Substitutions in a nanobody against a DUF2188 domain-containing protein

The target, a bacterial DUF2188 domain-containing protein: MTDKDRHVVPNPNGGWEVKKPGAGRASAHTDTQAQASARAREITANTGGETVVHGRDGRIRQKDTSPKGHDPNPPRDKR

The starting nanobody, numbered sequentially along its chain: QVQLQESGGGLVQAGGSLRLSCAASGSISSIDNMGWYRQAPGKQRELVAVIFDTYTKYADSVKGRFTISRDNAKNTVYLQMDSLRPEDTAVYYCNAQILSRDLEDYWGQGTQVTVSS

This is the structural model for those sequences.
Amino acid sequence: MTDKDRHVVPNPNGGWEVKKPGAGRASAHTDTQAQASARAREITANTGGETVVHGRDGRIRQKDTSPKGHDPNPPRDKR
Amino acid sequence: QVQLQESGGGLVQAGGSLRLSCAASGSISSIDNMGWYRQAPGKQRELVAVIFDTYTKYADSVKGRFTISRDNAKNTVYLQMDSLRPEDTAVYYCNAQILSRDLEDYWGQGTQVTVSS
């Protein structure tokens, strides 16, 4: 979408990356998808953008709008 | 609504090359993620290559032989397939994903690639 967004993608050499659209370098590199997602959500909480998570097959699986600038919602277990 | 049209498939000798193209048309505001997937008879559809911005990912079985590229002005993705092998024989499908309010996911109808020995 925009430079406010962050994408969580698998790294070909192992681990995960947080990438900003249009940037040549990753914003972060982590061992696990959960760590990369958490880092991306910290960034988008500040930018107001979306955290976009890709699966291991490269396809986008999840898109989250930053919730921290809005009314809090109770946690949900969506399985 | 987006339509995807693949082209460039066909019959080729082992060691040969093909270039696949996939053009997106219709109500296109932007396409965020594009890729190629393939399915051989009796097998599950598998990743071949995907491209998002400057990020690319390839299946291990095609690394060094296949190259994905994209022309954003034409909403077209390409797959250059070199050093083809009989095990590359499959129907190749184009996938496009659009990040709107919801995630939109589109597939082409596929193009047959057959590699003979």

All structures and binding outcomes here are computed predictions, not measurements.

1. Would D53→S + K57→L + L103→M make this binder worse or better at binding the target? Prediction: better, and this variant becomes the running best. In CDR2, S53 keeps the hydrogen bond to the backbone of target G22, while L57 adds target P12 to the existing P10 contact. In CDR3, M103 reaches target R61 as well as I60. Leucine plausibly suits the nonpolar proline rings, though the substitutions share the credit.

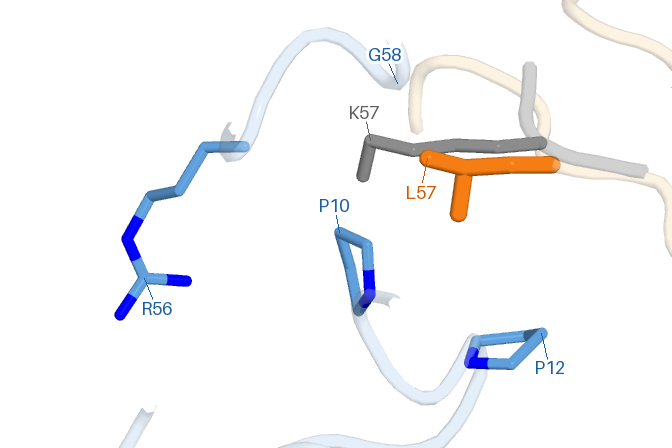
Binder K57→L near target P10, P12, R56 and G58, with the old side chain gray, the new one orange and target residues blue. Here and below, any dashes link polar atoms that lie close in one sampled model; the description keeps to bonds found in a majority of the models.

2. Should you prioritize Y55→G + R101→K when choosing binders to make? Prediction: no, binding falls. Y55, in CDR2, rests against target V9 and K19 and hydrogen-bonds to the P10 backbone; glycine does none of this. R101 only grazes the target and K101 has no lasting contact, so the missing tyrosine is the likelier cause.

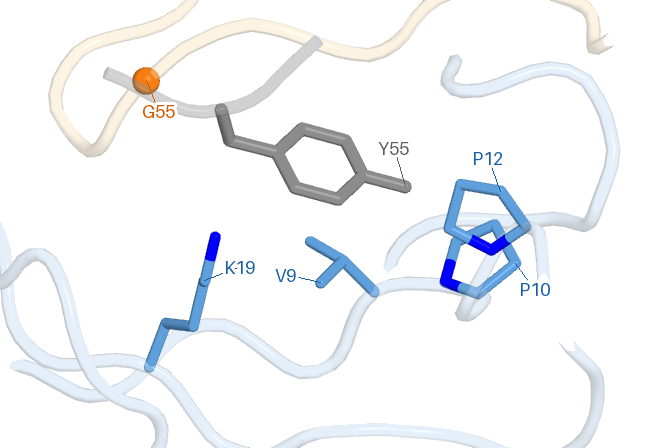
Binder Y55→G near target V9, P10, P12 and K19.

3. Will F52→W + N95→H let the binder engage the target more strongly? Prediction: yes, more strongly, making this the running best. W52 keeps phenylalanine's contacts with target M1, H7 and H54 and adds V9, K19 and P21. H95, like the asparagine, lies against target R59. The larger indole ring probably fills this patch better, although the pair is not separated and a few contacts elsewhere are lost.

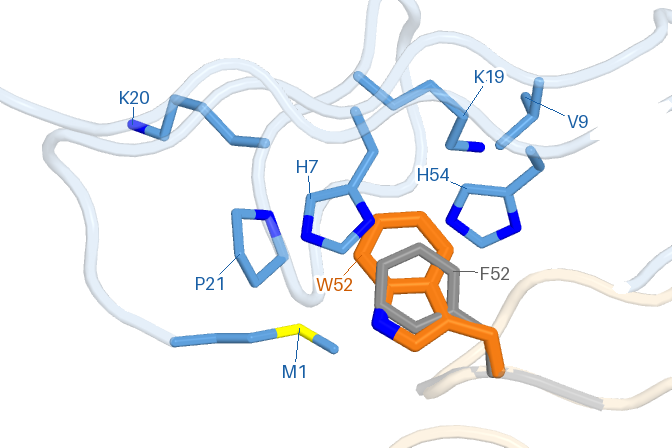
Binder F52→W among target M1, H7, V9, K19, K20, P21 and H54.

4. Plainly put, does W52→H + L57→F + Q97→M help or harm binding? Prediction: it harms binding greatly, and no reliable complex emerges. Histidine offers less surface than W52, phenylalanine adds bulk beside the target's prolines, and methionine cannot replace Q97's side-chain hydrogen bond to the backbone of target I60. Any of these could be responsible.

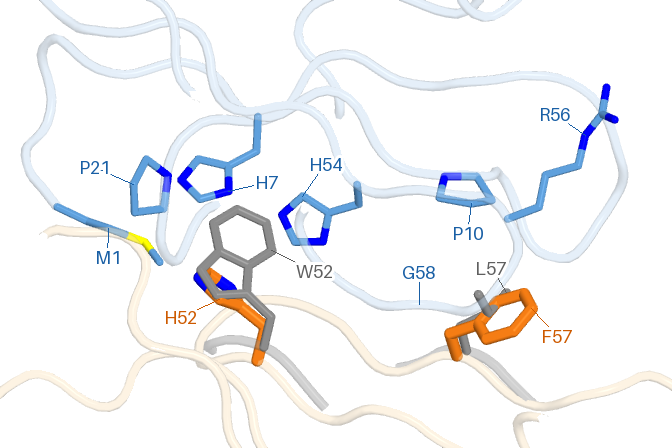
Binder W52→H + L57→F laid onto the earlier pose, near target H7, P10, P21 and H54.

5. Would T54→Y + Y55→V + D105→E make binding worse or better? Prediction: much worse, with the binder's placement uncertain. Valine lacks the ring and hydroxyl that Y55 presents to target V9 and P10. Tyrosine may crowd target G22 and A23, which T54 just brushes. Glutamate keeps the charge of D105's salt bridge to target R59 but changes its reach.

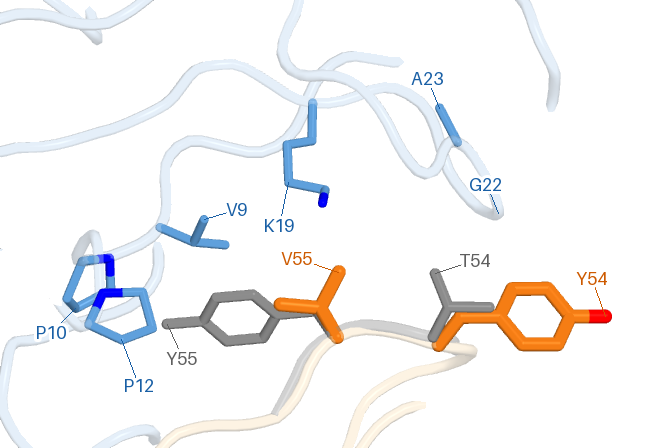
Binder T54→Y + Y55→V laid onto the earlier pose, near target V9, P10, G22 and A23.

6. Is Q97→L + L99→I + M103→F worth prioritizing? Prediction: no, binding falls sharply, and no dependable binding mode appears. All three original CDR3 residues touch target I60. The substitutions remove Q97's hydrogen-bonding amide and reshape two nonpolar side chains, suggesting that hydrophobicity alone does not satisfy this surface.

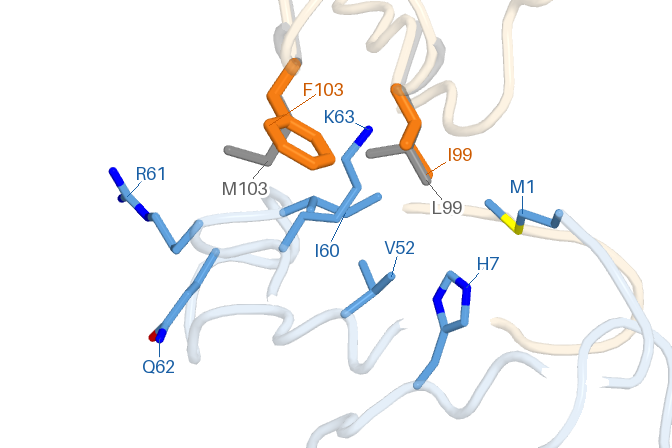
Binder L99→I + M103→F laid onto the earlier pose, near target I60, R61, Q62 and K63.

7. Will I98→L + D102→G strengthen engagement? Prediction: no, it stays about as strong, and the running best stands. Neither original CDR3 residue holds a lasting contact, and afterward only G102 brushes target K63. These side chains seem to contribute little directly.

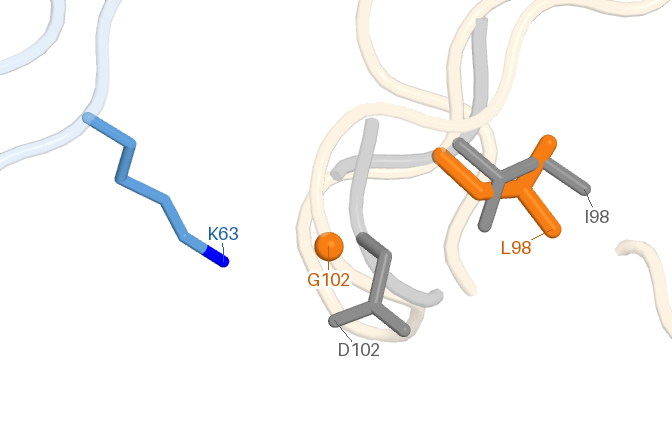
Binder I98→L + D102→G, with target K63.

8. Does N33→L + V50→D + T54→V help or harm? Prediction: it harms binding greatly, leaving no trustworthy complex. N33, in CDR1, hydrogen-bonds to the backbone of target G58, which leucine's side chain cannot do. Aspartate puts a charge where V50 sits against that same glycine, a potentially costly burial. Valine also removes T54's hydroxyl.

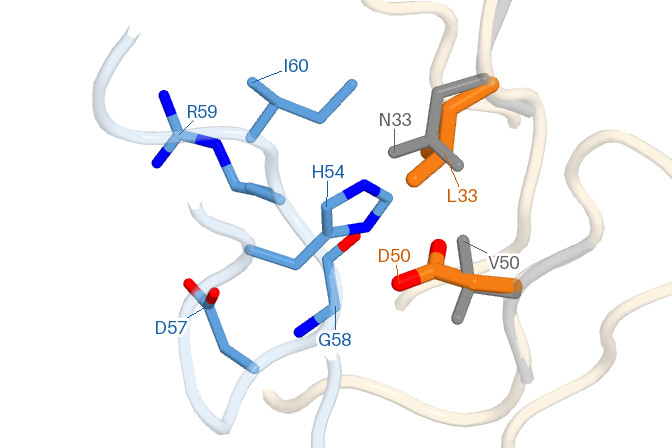
Binder N33→L + V50→D laid onto the earlier pose, near target D57, G58, R59 and I60.

9. Would D32→T + N33→Q + Y55→F make binding worse or better? Prediction: neither, so these are not carried forward. The binder shifts, and T32 skims target I60 where D32 touched M1. Q33 preserves the hydrogen bond to target G58. F55 loses the bond to target P10 but meets H7, V9, P21 and H54, while binder W52 gives up V9 and K19. The new contacts appear to offset the lost ones.

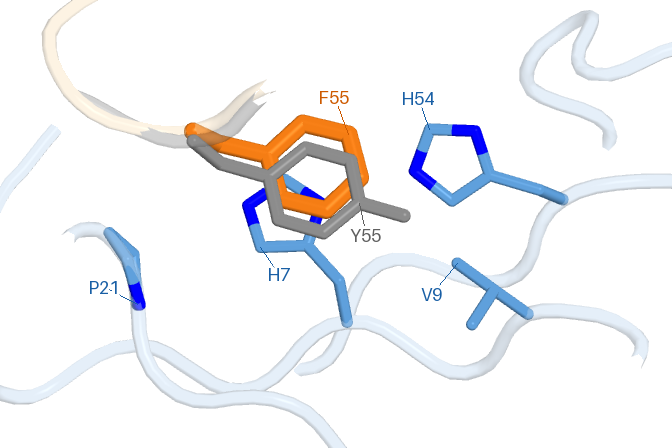
Binder Y55→F near target H7, V9, P21 and H54, with the old binder laid onto the new pose.

10. Should you prioritize L57→Y + H95→N + L99→I? Prediction: no, binding falls sharply. Y57 and N95 form hydrogen bonds to the target's P10 backbone and R59, respectively. However, position 57 leaves target P12, I99 lacks L99's backbone bond to target K63, and framework bonds to target D57 and P12 disappear. New hydrogen bonds apparently do not repay disturbing the existing fit.

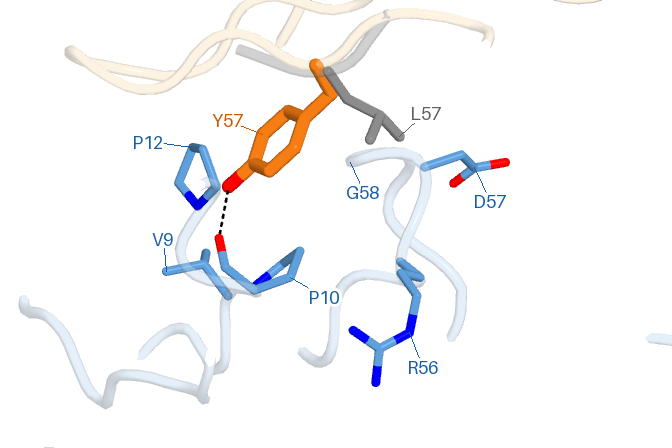
Binder L57→Y near target P10, P12, D57 and G58, with the old binder laid onto the new pose.

11. Will I31→G + T54→G let the binder engage more strongly? Prediction: no, less strongly. G31, in CDR1, gains only a faint touch on target M1, and G54 loses threonine's light contact with target G22 and A23. Binder W52 also loses target K19, and L57 loses P12. A more flexible CDR2 might explain this.

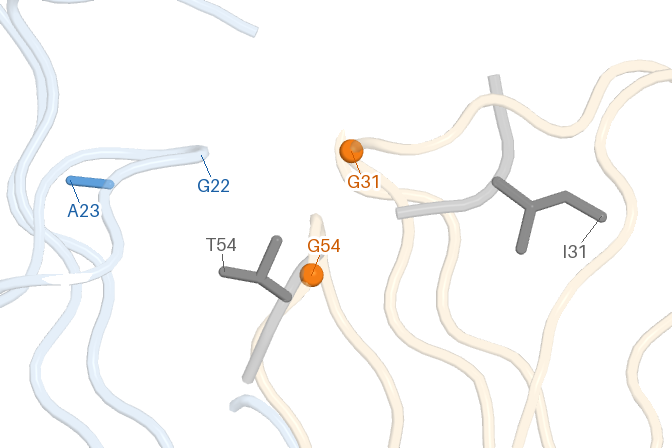
Binder I31→G + T54→G, with target G22 and A23.

12. Does N33→R + T56→I + D105→N help or harm? Prediction: it harms binding greatly, and the binder finds no convincing position. Arginine may be too long for N33's place beside target G58 and I60. Isoleucine replaces a threonine that grazes target P12, and asparagine removes the charge paired with target R59. Their separate effects are unknown.

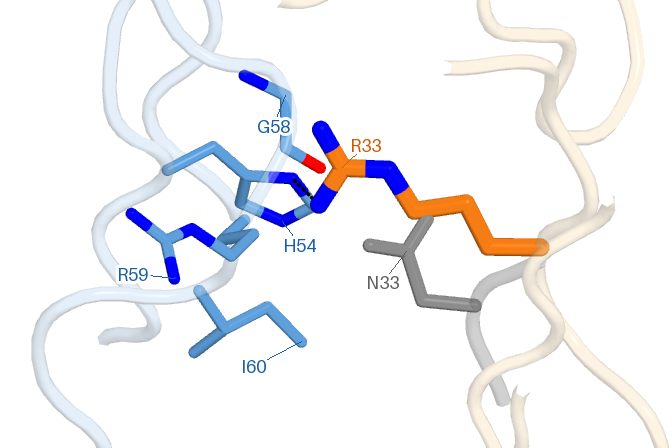
Binder N33→R near target H54, G58, R59 and I60.

13. Would I31→G + D102→G + D105→S make binding worse or better? Prediction: better, and this becomes the running best. G31 has no lasting contact, G102 brushes target K63, and S105 trades the salt bridge with target R59 for a light touch. Binder Y55 regains target K19. These contacts hardly explain the gain, but the salt bridge appears dispensable.

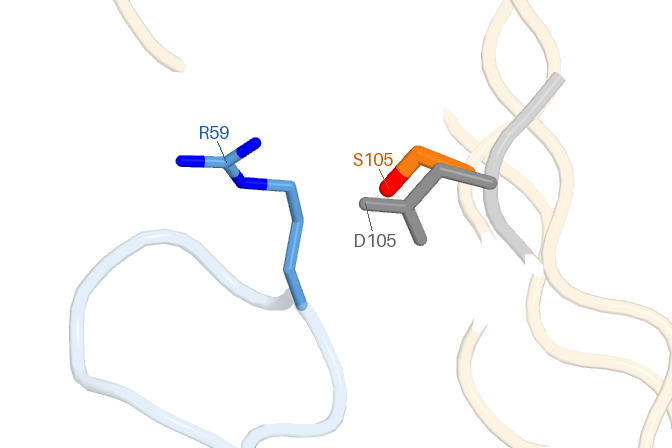
Binder D105→S beside target R59.

14. Is N33→D + L57→N + G102→N worth prioritizing? Prediction: no, binding falls sharply, without a credible complex. Aspartate lacks the amide with which N33 probably donates its hydrogen bond to target G58, and N57 offers a polar group to the prolines that leucine covers. Position 102, only marginally in contact, is a less obvious cause.

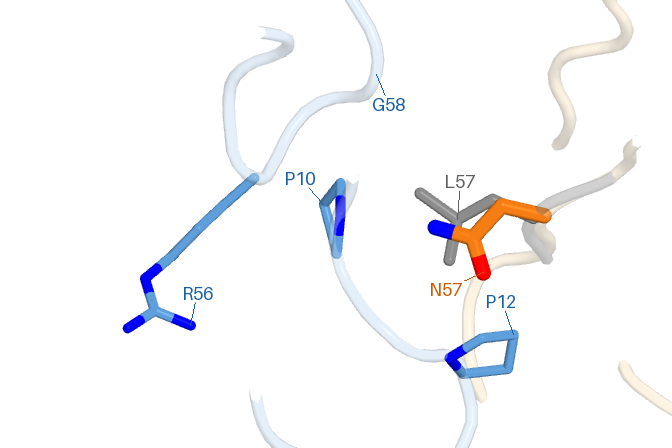
Binder L57→N laid onto the earlier pose, near target P10, P12, R56 and G58.

15. Will S53→N + L57→V strengthen engagement? Prediction: no, it becomes far weaker. N53 touches target G22 but loses serine's hydrogen bond, and the shorter V57 no longer holds target P10 or P12. Binder T54 and K63 also lose their bonds to the backbone of target A23 and P12. CDR2 seems sensitive to small changes in reach.

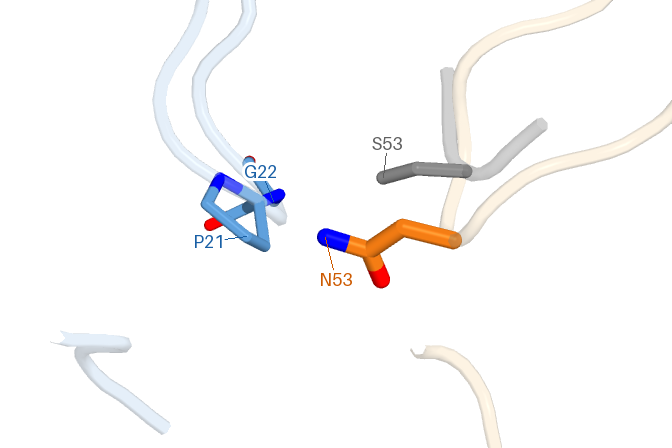
Binder S53→N beside target P21 and G22.

16. Does L57→H + L99→F + G102→N help or harm? Prediction: it harms binding greatly. H57 only skims the target's prolines. F99 gives up leucine's contact with target I60 and backbone bond to K63, merely grazing D5, while N102 brushes target K63 as glycine did. Both leucines probably fit better than the rings replacing them.

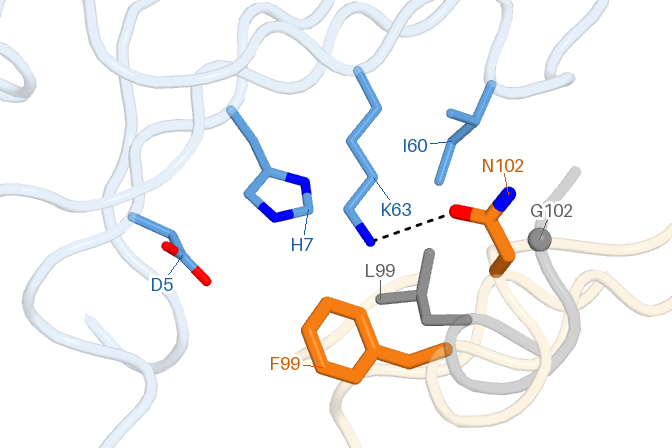
Binder L99→F + G102→N near target D5, H7, I60 and K63.

17. Would Y55→L + Q97→M make binding worse or better? Prediction: much worse, with no reliable placement. Y55 and Q97 hydrogen-bond to the backbone of target P10 and I60, and both replacements are nonpolar. Because F55 was tolerated in variant 9, the ring may matter more than the hydroxyl at position 55.

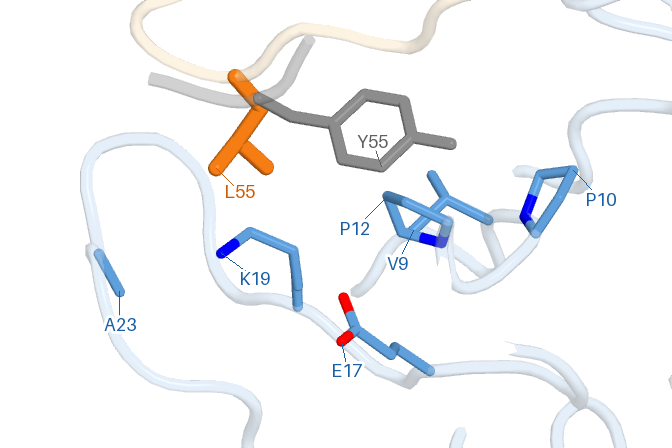
Binder Y55→L laid onto the earlier pose, near target V9, P10, P12 and K19.

The overall best is variant 13, carrying I31→G + F52→W + D53→S + K57→L + N95→H + D102→G + L103→M + D105→S. It is predicted to bind far better than the starting design, with moderate confidence in the modelled interface.

Its sequence: QVQLQESGGGLVQAGGSLRLSCAASGSISSGDNMGWYRQAPGKQRELVAVIWSTYTLYADSVKGRFTISRDNAKNTVYLQMDSLRPEDTAVYYCHAQILSRGMESYWGQGTQVTVSS

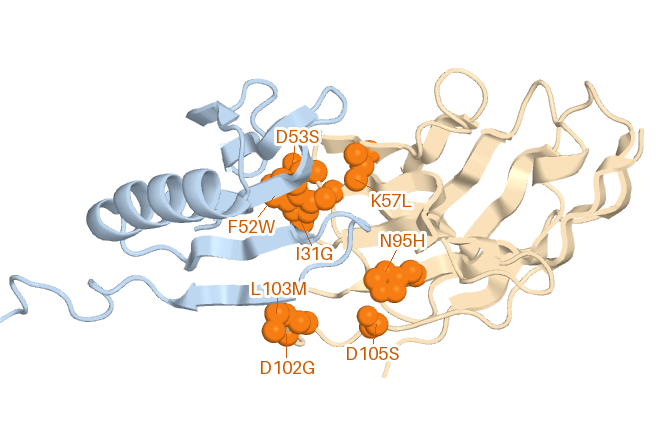
The final complex, with the target pale blue, the binder pale orange and side chains that differ from the start as orange spheres.

What does this target want? Since substitutions always came in groups, each preference is an inference. In CDR2, the predictions favor tryptophan at 52 against target H7, V9, K19, P21 and H54, an aromatic ring at 55 beside target V9, and leucine at 57 across target P10 and P12. Small hydroxyl-bearing S53 and T54 suit the target backbone at G22 and A23.

Along target D57 to K63, the predictions favor backbone hydrogen bonds surrounded by close nonpolar contact. That means a neutral amide at binder 33 for target G58, glutamine at 97 for target I60, and L99 and M103 against that isoleucine. Binder Y37, H95 and W107 lie against target R59, while L47 and V50 meet target D57 and G58. An acid at binder 105 is not required.

The predictions argue against nonaromatic residues at binder 55, replacing either leucine at 57 or 99, charged or nonpolar side chains at 33, and nonpolar ones at 97.